# Antibody side chains against a Pseudomonas chemotaxis protein

A phenylalanine stands out from a helical face of this Pseudomonas chemotaxis protein, and the first light-chain loop of the starting antibody Fv gathers around it. All structures and outcomes here come from computer prediction, with nothing measured in a laboratory.

Target sequence: MSNATRNQMAVVLNQLDELRGSVNELFRLELAEVTELTGHQTVDDKQSIAQCFATLEASIVDMEQTLAMLAEATEQRGAV

Starting antibody: VH: QITLKESGPTLVKPTQTLTLTCTVSGFSVRVYKMHWIRQPPGKALEWLGVIKYLDDKKYNAAFMSRLTITKDNSKNQVVLTMNNMDPVDTATYYCARSESRVYLLDYWGQGTLVTVSS VL: DIQMTQSPSSLSASVGDRVTITCKASQDLVLYLAWYQQKPGKAPKLLIYDAFNRHTGVPDRFSGSGYGTDFTFTISSLQPEDIATYFCQQTYKIPLTFGQGTKLEIK

The two are predicted to dock like this:
């Protein structure tokens, strides 16, 4: 794997970390809005919001793992 | 079958360097975040550090001056090196992996007790 | 660093009892909190993640709730095999931090 390719993978991983932070902030805002609107928010409503955000987090993890698989394939070729 | 196993010395003298190896099977250490955690007898767990994708490393500030975490992808191993051991460092040392969430530790090794004494 | 304060430190209960353990964080975790069971001489076992989701294979008598800074772990009907130390972990930020644990015994 070239140095340019390795550097660009690191850039993408950093952007995914920033995206995770933004998704977590959105999660906080959505939970606060639901709690404020009802005043007596149930666990079920928070669980529904949490499930949506679990899906967003899983997508970020899938992208990270896909990049890791690409890097492994490239290094195996170079290490042989 | 996912397994993690810590190996290394169980007795270390003060000022010596500890080296522990975590040997992993059932997944590749290249594509997961790998952590070291310790538990002093009768006390809470203490997180030591993590080695991430592309060998990015983060250490607990309390230990970072004497702590090194490395990995060997070809052997599927993660190595903890901790310099200048002291009797207060007596603990059970665990390796663990992070799953799906930012830092959820879903699989742990069995742990190894390291005693630091003269 | 995010400090985790767990209570009680120890608990004695009878088989069939409802057991409740609390964990308080020094910062808003949203829902990023896990609960573990640790038996003597054994590694921790993940029970609950994201405050309320049971890990695969965990019996439904184990549950979690809470958000923000205040979290609760419950065993609805205590079984003899549930004797262990239970602890929380924030999964949100490095350094990872843990509650001091609750030792659960059968009386």
């Amino acid at each position: 794997m070239s140095n340019a390719t390795r550097n660009q993978m690191a850039v993408v991983l950093n952007q995914l970390d920033e995206l995770r932070g933004s998704v977590n902030e959105l999660f906080r805002l959505e939970l606060a809005e639901v709690t404020e609107l009802t005043g007596h928010q149930t666990v079920d409503d928070k669980q529904s919001i949490a499930q949506c955000f679990a899906t967003l987090e899983a997508s970020i993890v899938d992208m990270e793992q896909t990049l890791a698989m690409l890097a492994e394939a490239t290094e195996q070729r170079g290490a042989v | 079958q996912i397994t993690l196993k810590e190996s290394g010395p169980t007795l270390v003298k003060p000022t010596q360097t500890l080296t522990l190896t975590c040997t992993v099977s059932g997944f590749s250490v290249r594509v997961y975040k790998m952590h070291w955690i310790r538990q002093p007898p009768g006390k809470a767990l203490e997180w030591l550090g993590v080695i991430k994708y592309l060998d990015d490393k983060k250490y607990n500030a309390a230990f970072m001056s004497r702590l090194t975490i490395t990995k060997d992808n070809s052997k599927n191993q993660v190595v903890l090196t901790m310099n200048n051991m002291d009797p207060v460092d007596t603990a059970t040392y665990y390796c663990a992996r992070s799953e799906s969430r930012v830092y959820l530790l879903d699989y742990w090794g069995q742990g190894t007790l390291v005693t630091v004494s003269s | 660093d995010i400090q985790m304060t767990q209570s009680p430190s120890s608990l004695s209960a009878s088989v069939g009892d409802r057991v409740t353990i609390t964990c308080k964080a020094s910062q808003d975790l949203v829902l990023y909190l896990a609960w573990y069971q640790q038996k003597p001489g054994k590694a921790p076992k993940l029970l609950i993640y994201d405050a309320f989701n049971r890990h695969t294979g965990v019996p439904d008598r184990f549950s979690g709730s809470g958000y923000g800074t205040d979290f609760t772990f419950t065993i609805s009907s205590l079984q003899p095999e549930d004797i262990a130390t239970y602890f929380c972990q924030q999964t949100y930020k490095i350094p990872l931090t843990f509650g001091q644990g609750t030792k659960l015994e059968i009386k």

Numbering runs sequentially along each chain and follows no antibody scheme.

## Heavy-chain R30V

What happens when heavy-chain R30, which rests against target E72, becomes valine?

The modelled interface improves, and this design becomes the running best. The valine meets target A68 as well as E72, and heavy-chain N73 gains a hydrogen bond to E72, although the light chain loses its polar bonds to target R28. A compact side chain probably sits more neatly against this helix.

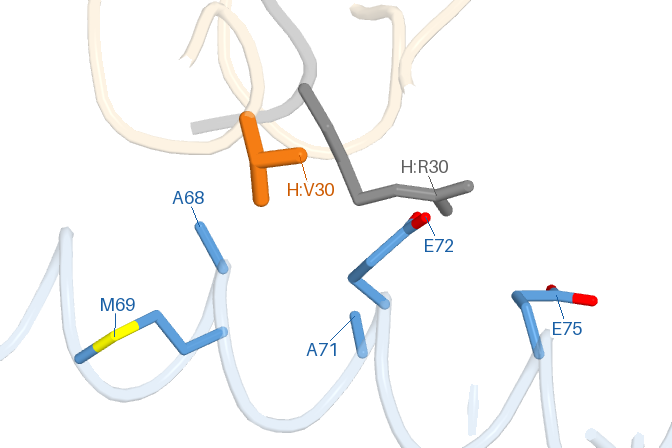
Heavy-chain R30V near target A68 and E72, with the old side chain gray, the new one orange and the target residues blue. Throughout, dashed lines are the polar contacts of just the one model drawn; the text goes by what most predictions agree on, which may be fewer bonds.

## Heavy-chain L54V/light-chain L31E

Heavy-chain L54 touches target M9 and L13, while light-chain L31 touches target F27 and L31. What if they become valine and glutamate?

The pair is predicted to be severely damaging, leaving no reliable placement for the antibody. Shortening one hydrophobic contact and putting a charge into another could both contribute.

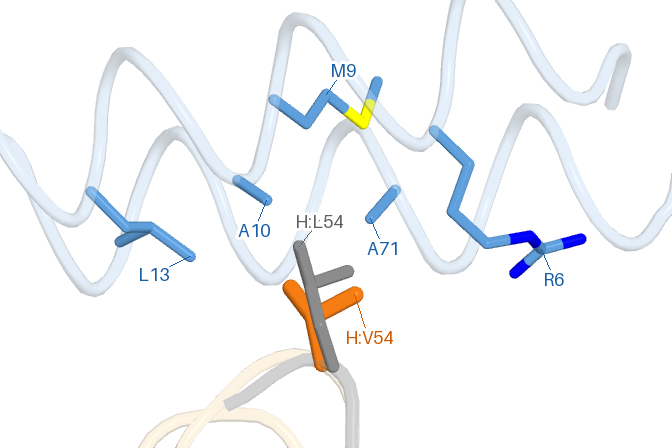
Heavy-chain L54V beside target M9, A10 and L13.

## Heavy-chain S100V/light-chain L31W

How does the design fare with valine for heavy-chain S100, on target V61, and tryptophan for light-chain L31, on target F27 and L31?

The modelled interface deteriorates sharply, and the antibody's position becomes uncertain. A branched valine may disturb CDR-H3, or the tryptophan may crowd its neighbors; this design cannot separate the two.

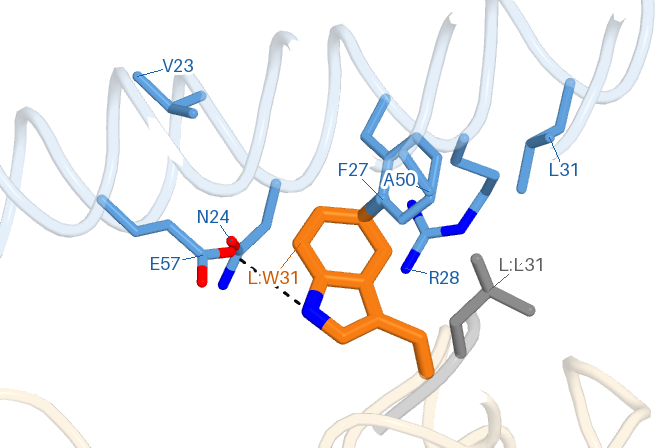
Light-chain L31W among target N24, F27, R28 and L31.

## Heavy-chain V31W

Heavy-chain V31 lies against target Q65 and M69, with a backbone hydrogen bond to Q65. What does tryptophan do here?

This single change is predicted to diminish binding greatly. No dependable complex emerges, which suggests that the space beside the helix is too tight for so large a ring.

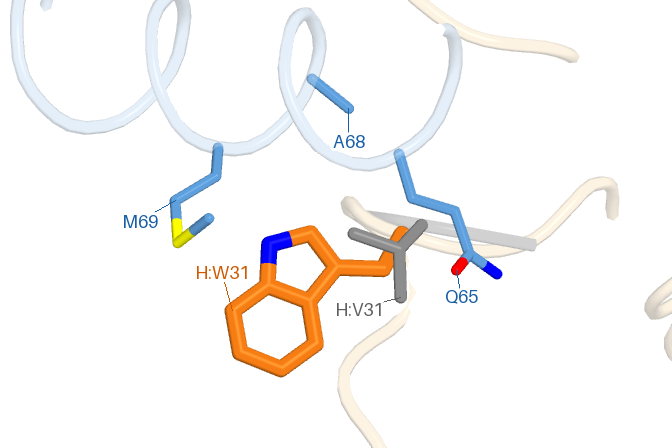
Heavy-chain V31W facing target Q65, A68 and M69.

## Heavy-chain Y53W/light-chain F52L

Heavy-chain Y53 spans target L13, E64 and A68, and light-chain F52 covers target Q47 and A50. What follows from tryptophan and leucine in their places?

The changes are predicted to be damaging. Tryptophan keeps the tyrosine's partners, but leucine gives up target A50, and the heavy chain loses contact with target M9 and V61. The leucine may fall short, or the larger ring may nudge nearby loops.

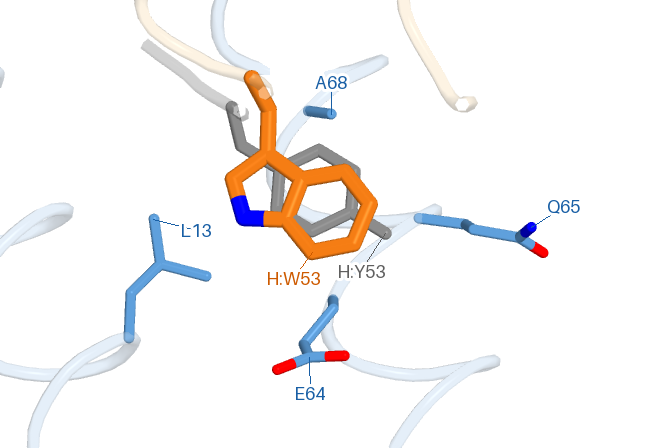
Heavy-chain Y53W with target L13, E64 and A68.

## Heavy-chain Y32A/K52G

Heavy-chain Y32 and K52 only graze target Q65 and D17, respectively. What if they are cut back to alanine and glycine?

The pair is predicted to be tolerated, with no gain, so the running best stands. Neither new residue holds a contact. Heavy-chain Y53 picks up target Q65 and heavy-chain V102 picks up target R20, perhaps offsetting lost packing on target V61.

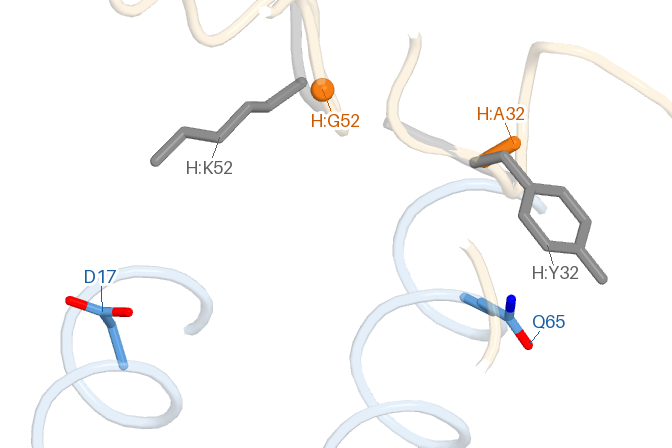
Heavy-chain Y32A/K52G near target D17 and Q65.

## Heavy-chain V31G/L54W

What comes of glycine for heavy-chain V31, on target Q65 and M69, together with tryptophan for heavy-chain L54, on target M9 and L13?

Predicted binding diminishes steeply, and no trustworthy arrangement remains. Glycine removes a packing side chain and may loosen the loop, while tryptophan may overfill the leucine's space. Either could be responsible.

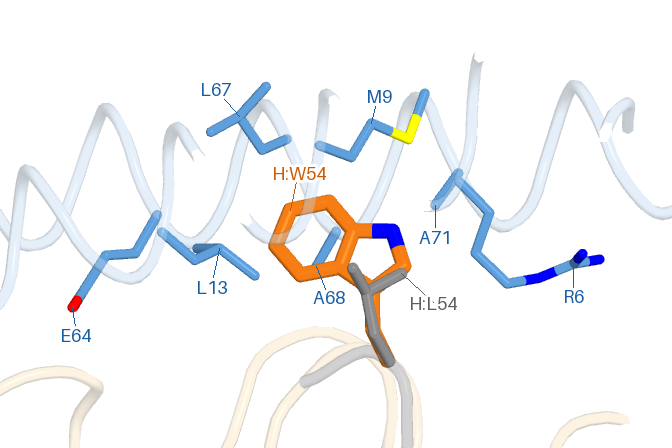
Heavy-chain L54W laid onto the earlier design's pose, near target M9, L13 and A71.

## Heavy-chain Y32N/S100K

Heavy-chain Y32 brushes target Q65, and heavy-chain S100 sits on target V61. How do asparagine and lysine compare?

The modelled interface holds about level, and the changes are not kept. Asparagine finds no lasting partner, and lysine only skims target E57 and V61. Heavy-chain K52 gains a salt bridge to target D17, but acidic heavy-chain D56 also approaches that aspartate, so the effects may cancel.

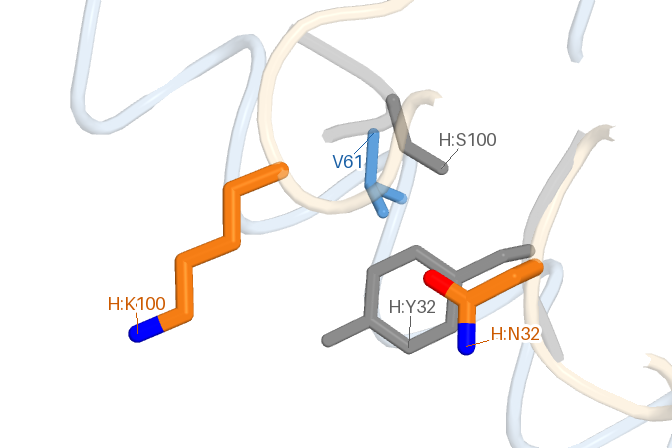
Heavy-chain Y32N/S100K with target V61, the old binder laid onto the new pose.

## Heavy-chain Y53L/light-chain Y92F

What if leucine replaces heavy-chain Y53, on target L13, E64 and A68, while phenylalanine replaces light-chain Y92, which just reaches target N24?

The modelled interface deteriorates. Leucine retains target E64 and A68 but misses L13, and phenylalanine lightly touches target N24 and R28. A ring may be needed to span the heavy-chain site, though the lost light-chain hydroxyl could also matter.

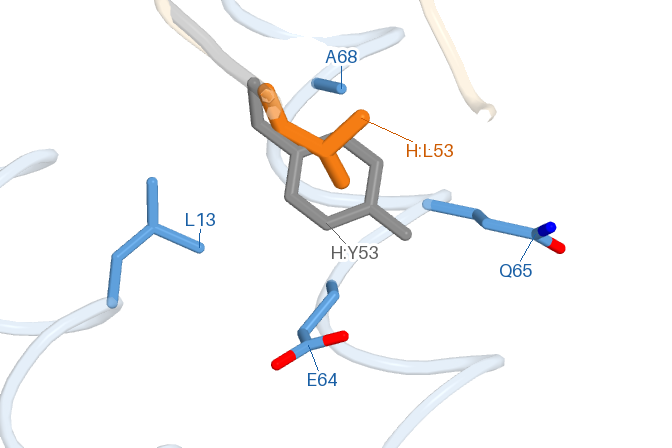
Heavy-chain Y53L beside target L13, E64 and A68.

## Light-chain F52Y/Y92N

Light-chain F52 rests on target Q47 and A50, and light-chain Y92 grazes target N24. What do tyrosine and asparagine bring?

Together they are predicted to diminish binding. The new tyrosine shifts to target K46, which light-chain Y67 no longer lies against, and asparagine makes no stable contact. Light-chain V30 also loses target F27. The added hydroxyl may suit the spot beside target A50 poorly, but its effect is not isolated.

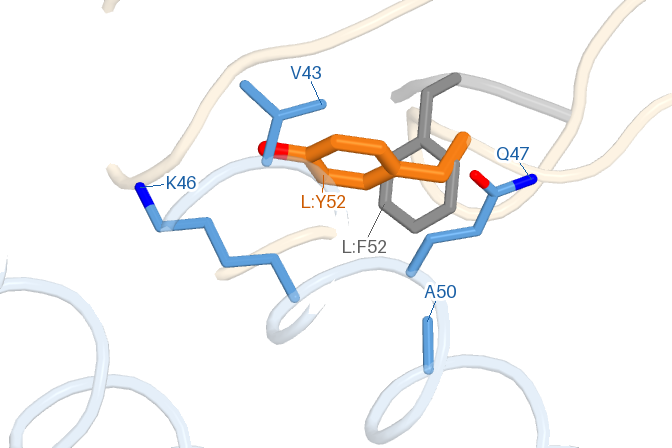
Light-chain F52Y near target K46, Q47 and A50.

## Heavy-chain S100R

How does arginine serve in place of heavy-chain S100, which contacts target V61?

It is predicted to be tolerated, and the running best is unchanged. The arginine brushes target A54, E57 and V61 without forming a salt bridge. Like lysine, it seems flexible enough to fit while adding little.

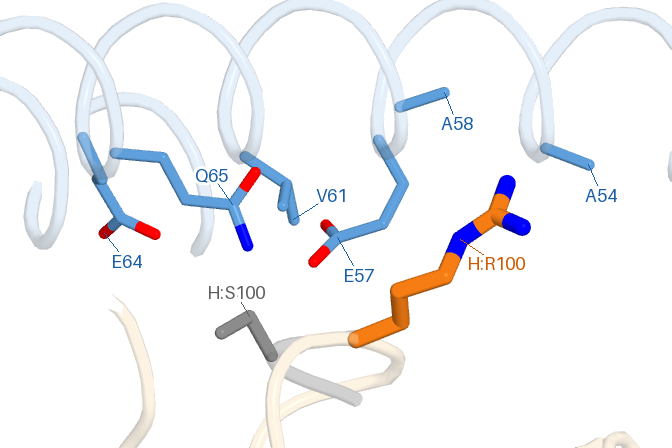
Heavy-chain S100R alongside target A54, E57 and V61.

## Light-chain L31W/Y32N

Light-chain L31 meets target F27 and L31, while light-chain Y32 lies on target F27 and N24 and hydrogen-bonds to the latter. What if they become tryptophan and asparagine?

The prediction is that the pair is damaging. Tryptophan keeps the leucine's partners, but asparagine holds none of the tyrosine's, and light-chain V30 and Y67 lose packing on target F27 and K46. Removing the tyrosine is a plausible cause, although the tryptophan may displace its neighbors.

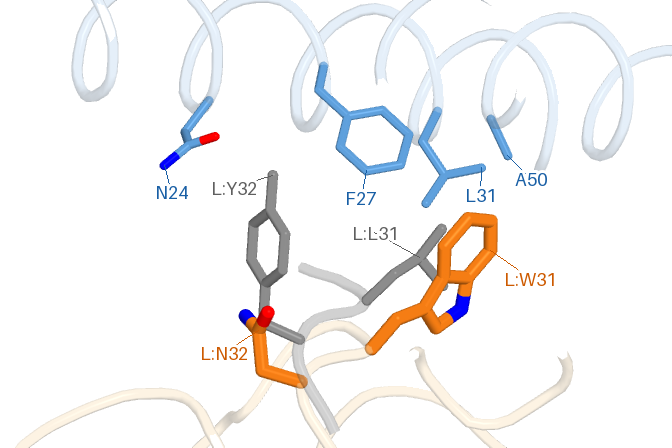
Light-chain L31W/Y32N around target N24, F27 and L31.

## Heavy-chain V30W

What happens when heavy-chain V30, against target A68 and E72, grows into tryptophan?

Binding is predicted to diminish. The ring adds target A71 and a hydrogen bond to the backbone of target A68, but heavy-chain V31 loses its backbone bond to target Q65. The extra bulk probably shifts the loop, costing more than the new contacts return.

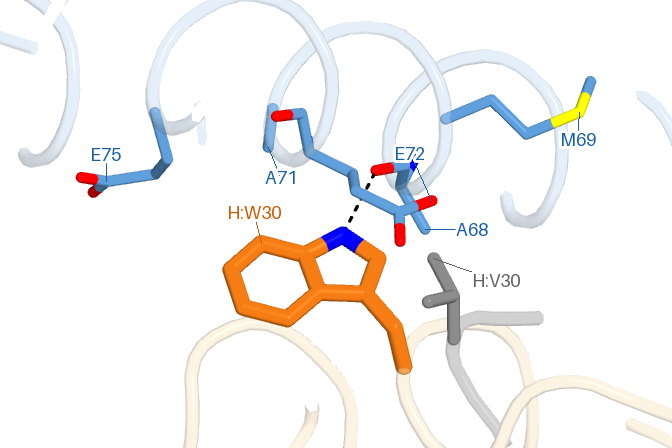
Heavy-chain V30W by target A68, A71 and E72.

## Heavy-chain Y53M/light-chain F52Y

How do methionine for heavy-chain Y53, on target L13, E64 and A68, and tyrosine for light-chain F52, on target Q47 and A50, fare together?

Here the modelled interface deteriorates. Methionine misses target L13, as leucine does, and the tyrosine has no settled partner. Light-chain Y32 gains a hydrogen bond to target E57, but light-chain L31 leaves target L31. Lost hydrophobic packing on either chain may explain the result.

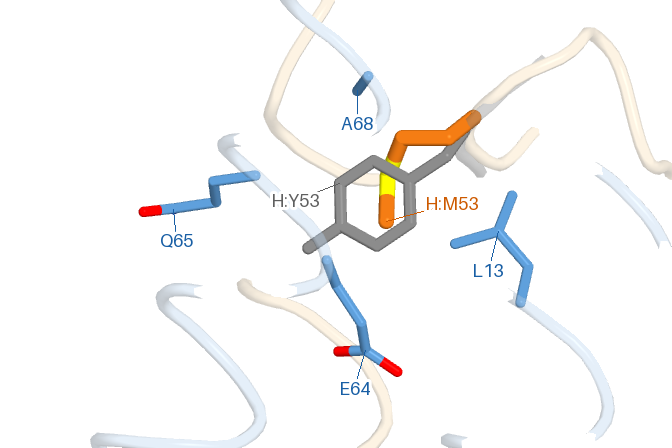
Heavy-chain Y53M with target L13, E64 and A68.

## Heavy-chain E99A/V102L

In CDR-H3, heavy-chain E99 skims target V61, and heavy-chain V102 skims target R20, N24 and E57. What follows from alanine and leucine?

The pair is predicted to boost binding greatly and becomes the running best. Leucine settles against target R20, while alanine makes only glancing contacts. Salt bridges form from heavy-chain R101 to target E57 and from light-chain D28 to target R28. Removing a negative charge near acidic target E57 and E64 may ease the loop's approach, though the leucine could contribute.

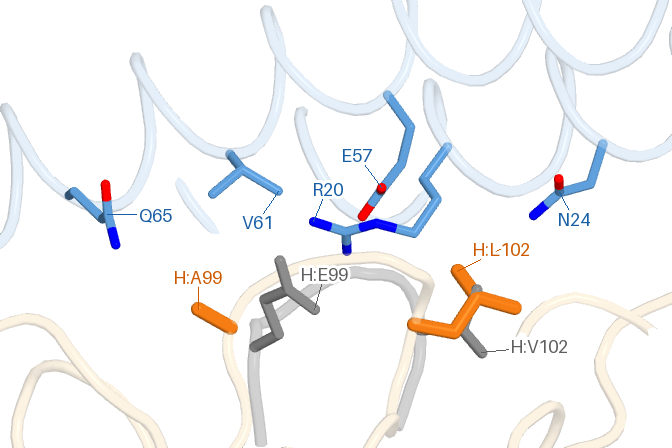
Heavy-chain E99A/V102L near target R20, E57 and V61.

## Heavy-chain L102V/light-chain V30I

What if heavy-chain L102, on target R20, returns to valine while light-chain V30, on target F27 and R28, becomes isoleucine?

This is predicted to be advantageous, and both changes join the running best. Isoleucine extends to target N24, and valine keeps target R20 while making a backbone hydrogen bond to target E57. Heavy-chain K52 gains a salt bridge to target D17 as heavy-chain R101 loses its own to E57. Isoleucine may fill its space more fully, and a gain without the leucine hints that heavy-chain E99A drives the preceding one.

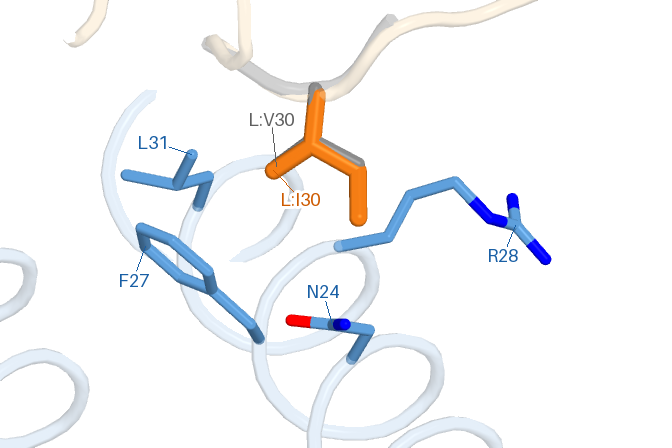
Light-chain V30I beside target N24, F27 and R28.

## Light-chain I30L

Light-chain I30 touches target N24, F27 and R28. How does its isomer, leucine, compare?

The change is predicted to be neutral, so isoleucine stays. Leucine also reaches target L31, and heavy-chain R101 regains its salt bridge, but light-chain D28 and Y32 lose packing on target R28 and F27. The trade appears even.

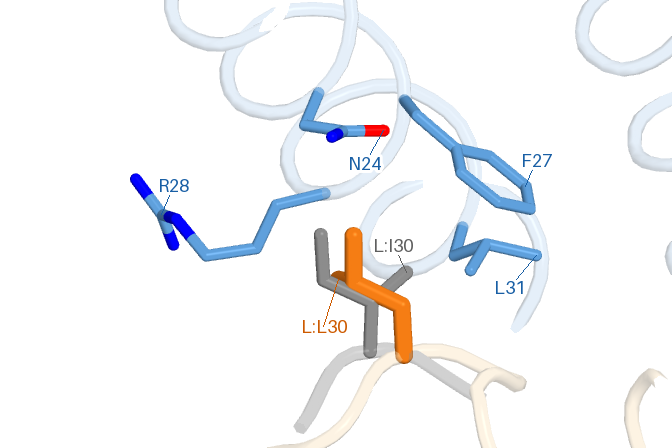
Light-chain I30L among target N24, F27, R28 and L31.

## Heavy-chain A99G/V102Y

Heavy-chain A99 grazes target R20, V61, E64 and Q65, while heavy-chain V102 rests on target R20 and has a backbone bond to E57. What do glycine and tyrosine do?

They are predicted to be damaging. Tyrosine keeps target R20 and hydrogen-bonds to target N24, but its position loses the E57 bond, and links to target D17 and T35 disappear elsewhere. Light-chain Y92 leaves target N24, perhaps crowded out by the ring. Glycine, which only brushes target V61, may also loosen the loop.

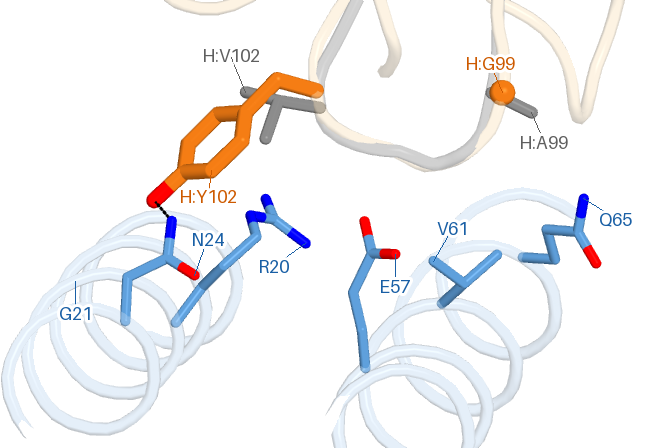
Heavy-chain A99G/V102Y with target R20, N24, E57 and V61.

## The overall best design

The best design carries heavy-chain R30V/E99A and light-chain V30I. Its interface is modelled with confidence, and it is predicted to bind far better than the start.

Final sequence: VH: QITLKESGPTLVKPTQTLTLTCTVSGFSVVVYKMHWIRQPPGKALEWLGVIKYLDDKKYNAAFMSRLTITKDNSKNQVVLTMNNMDPVDTATYYCARSASRVYLLDYWGQGTLVTVSS VL: DIQMTQSPSSLSASVGDRVTITCKASQDLILYLAWYQQKPGKAPKLLIYDAFNRHTGVPDRFSGSGYGTDFTFTISSLQPEDIATYFCQQTYKIPLTFGQGTKLEIK

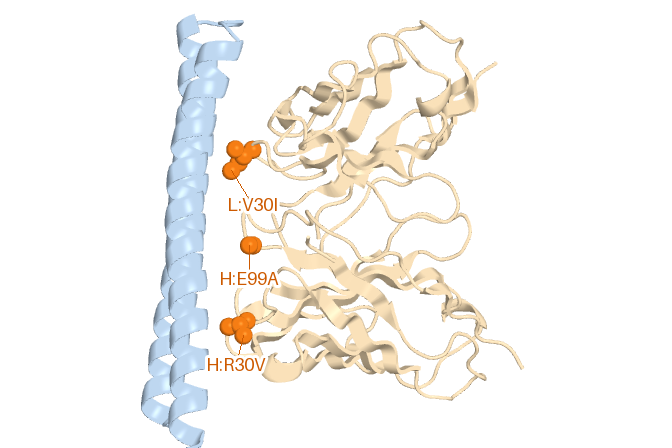
The whole final complex, with the target pale blue, the binder pale orange and side chains that differ from the start as orange spheres.

## What does this target want from a binder?

The predictions favor hydrophobic cover around target F27: isoleucine or leucine at light-chain position 30, leucine at 31, and tyrosine at 32, which also hydrogen-bonds to target N24. Light-chain F52 suits target Q47 and A50.

On the heavy chain, they favor compact valines at 30 and 31 against the helix bearing target Q65 and A68, with tyrosine at 53 and leucine at 54 over target L13. In CDR-H3, a small, uncharged alanine at 99 and valine at 102 suit the surface around target R20 and E57. Heavy-chain position 100 accepts serine, lysine or arginine, and heavy-chain 32 and 52 appear permissive.

The clearest thing to avoid is tryptophan at heavy-chain 30 or 31. On the less certain evidence of paired changes, the predictions also disfavor glutamate at heavy-chain 99 or light-chain 31, resizing the leucines at heavy-chain 54 and light-chain 31, and replacing the rings of heavy-chain Y53 or light-chain Y32 and F52.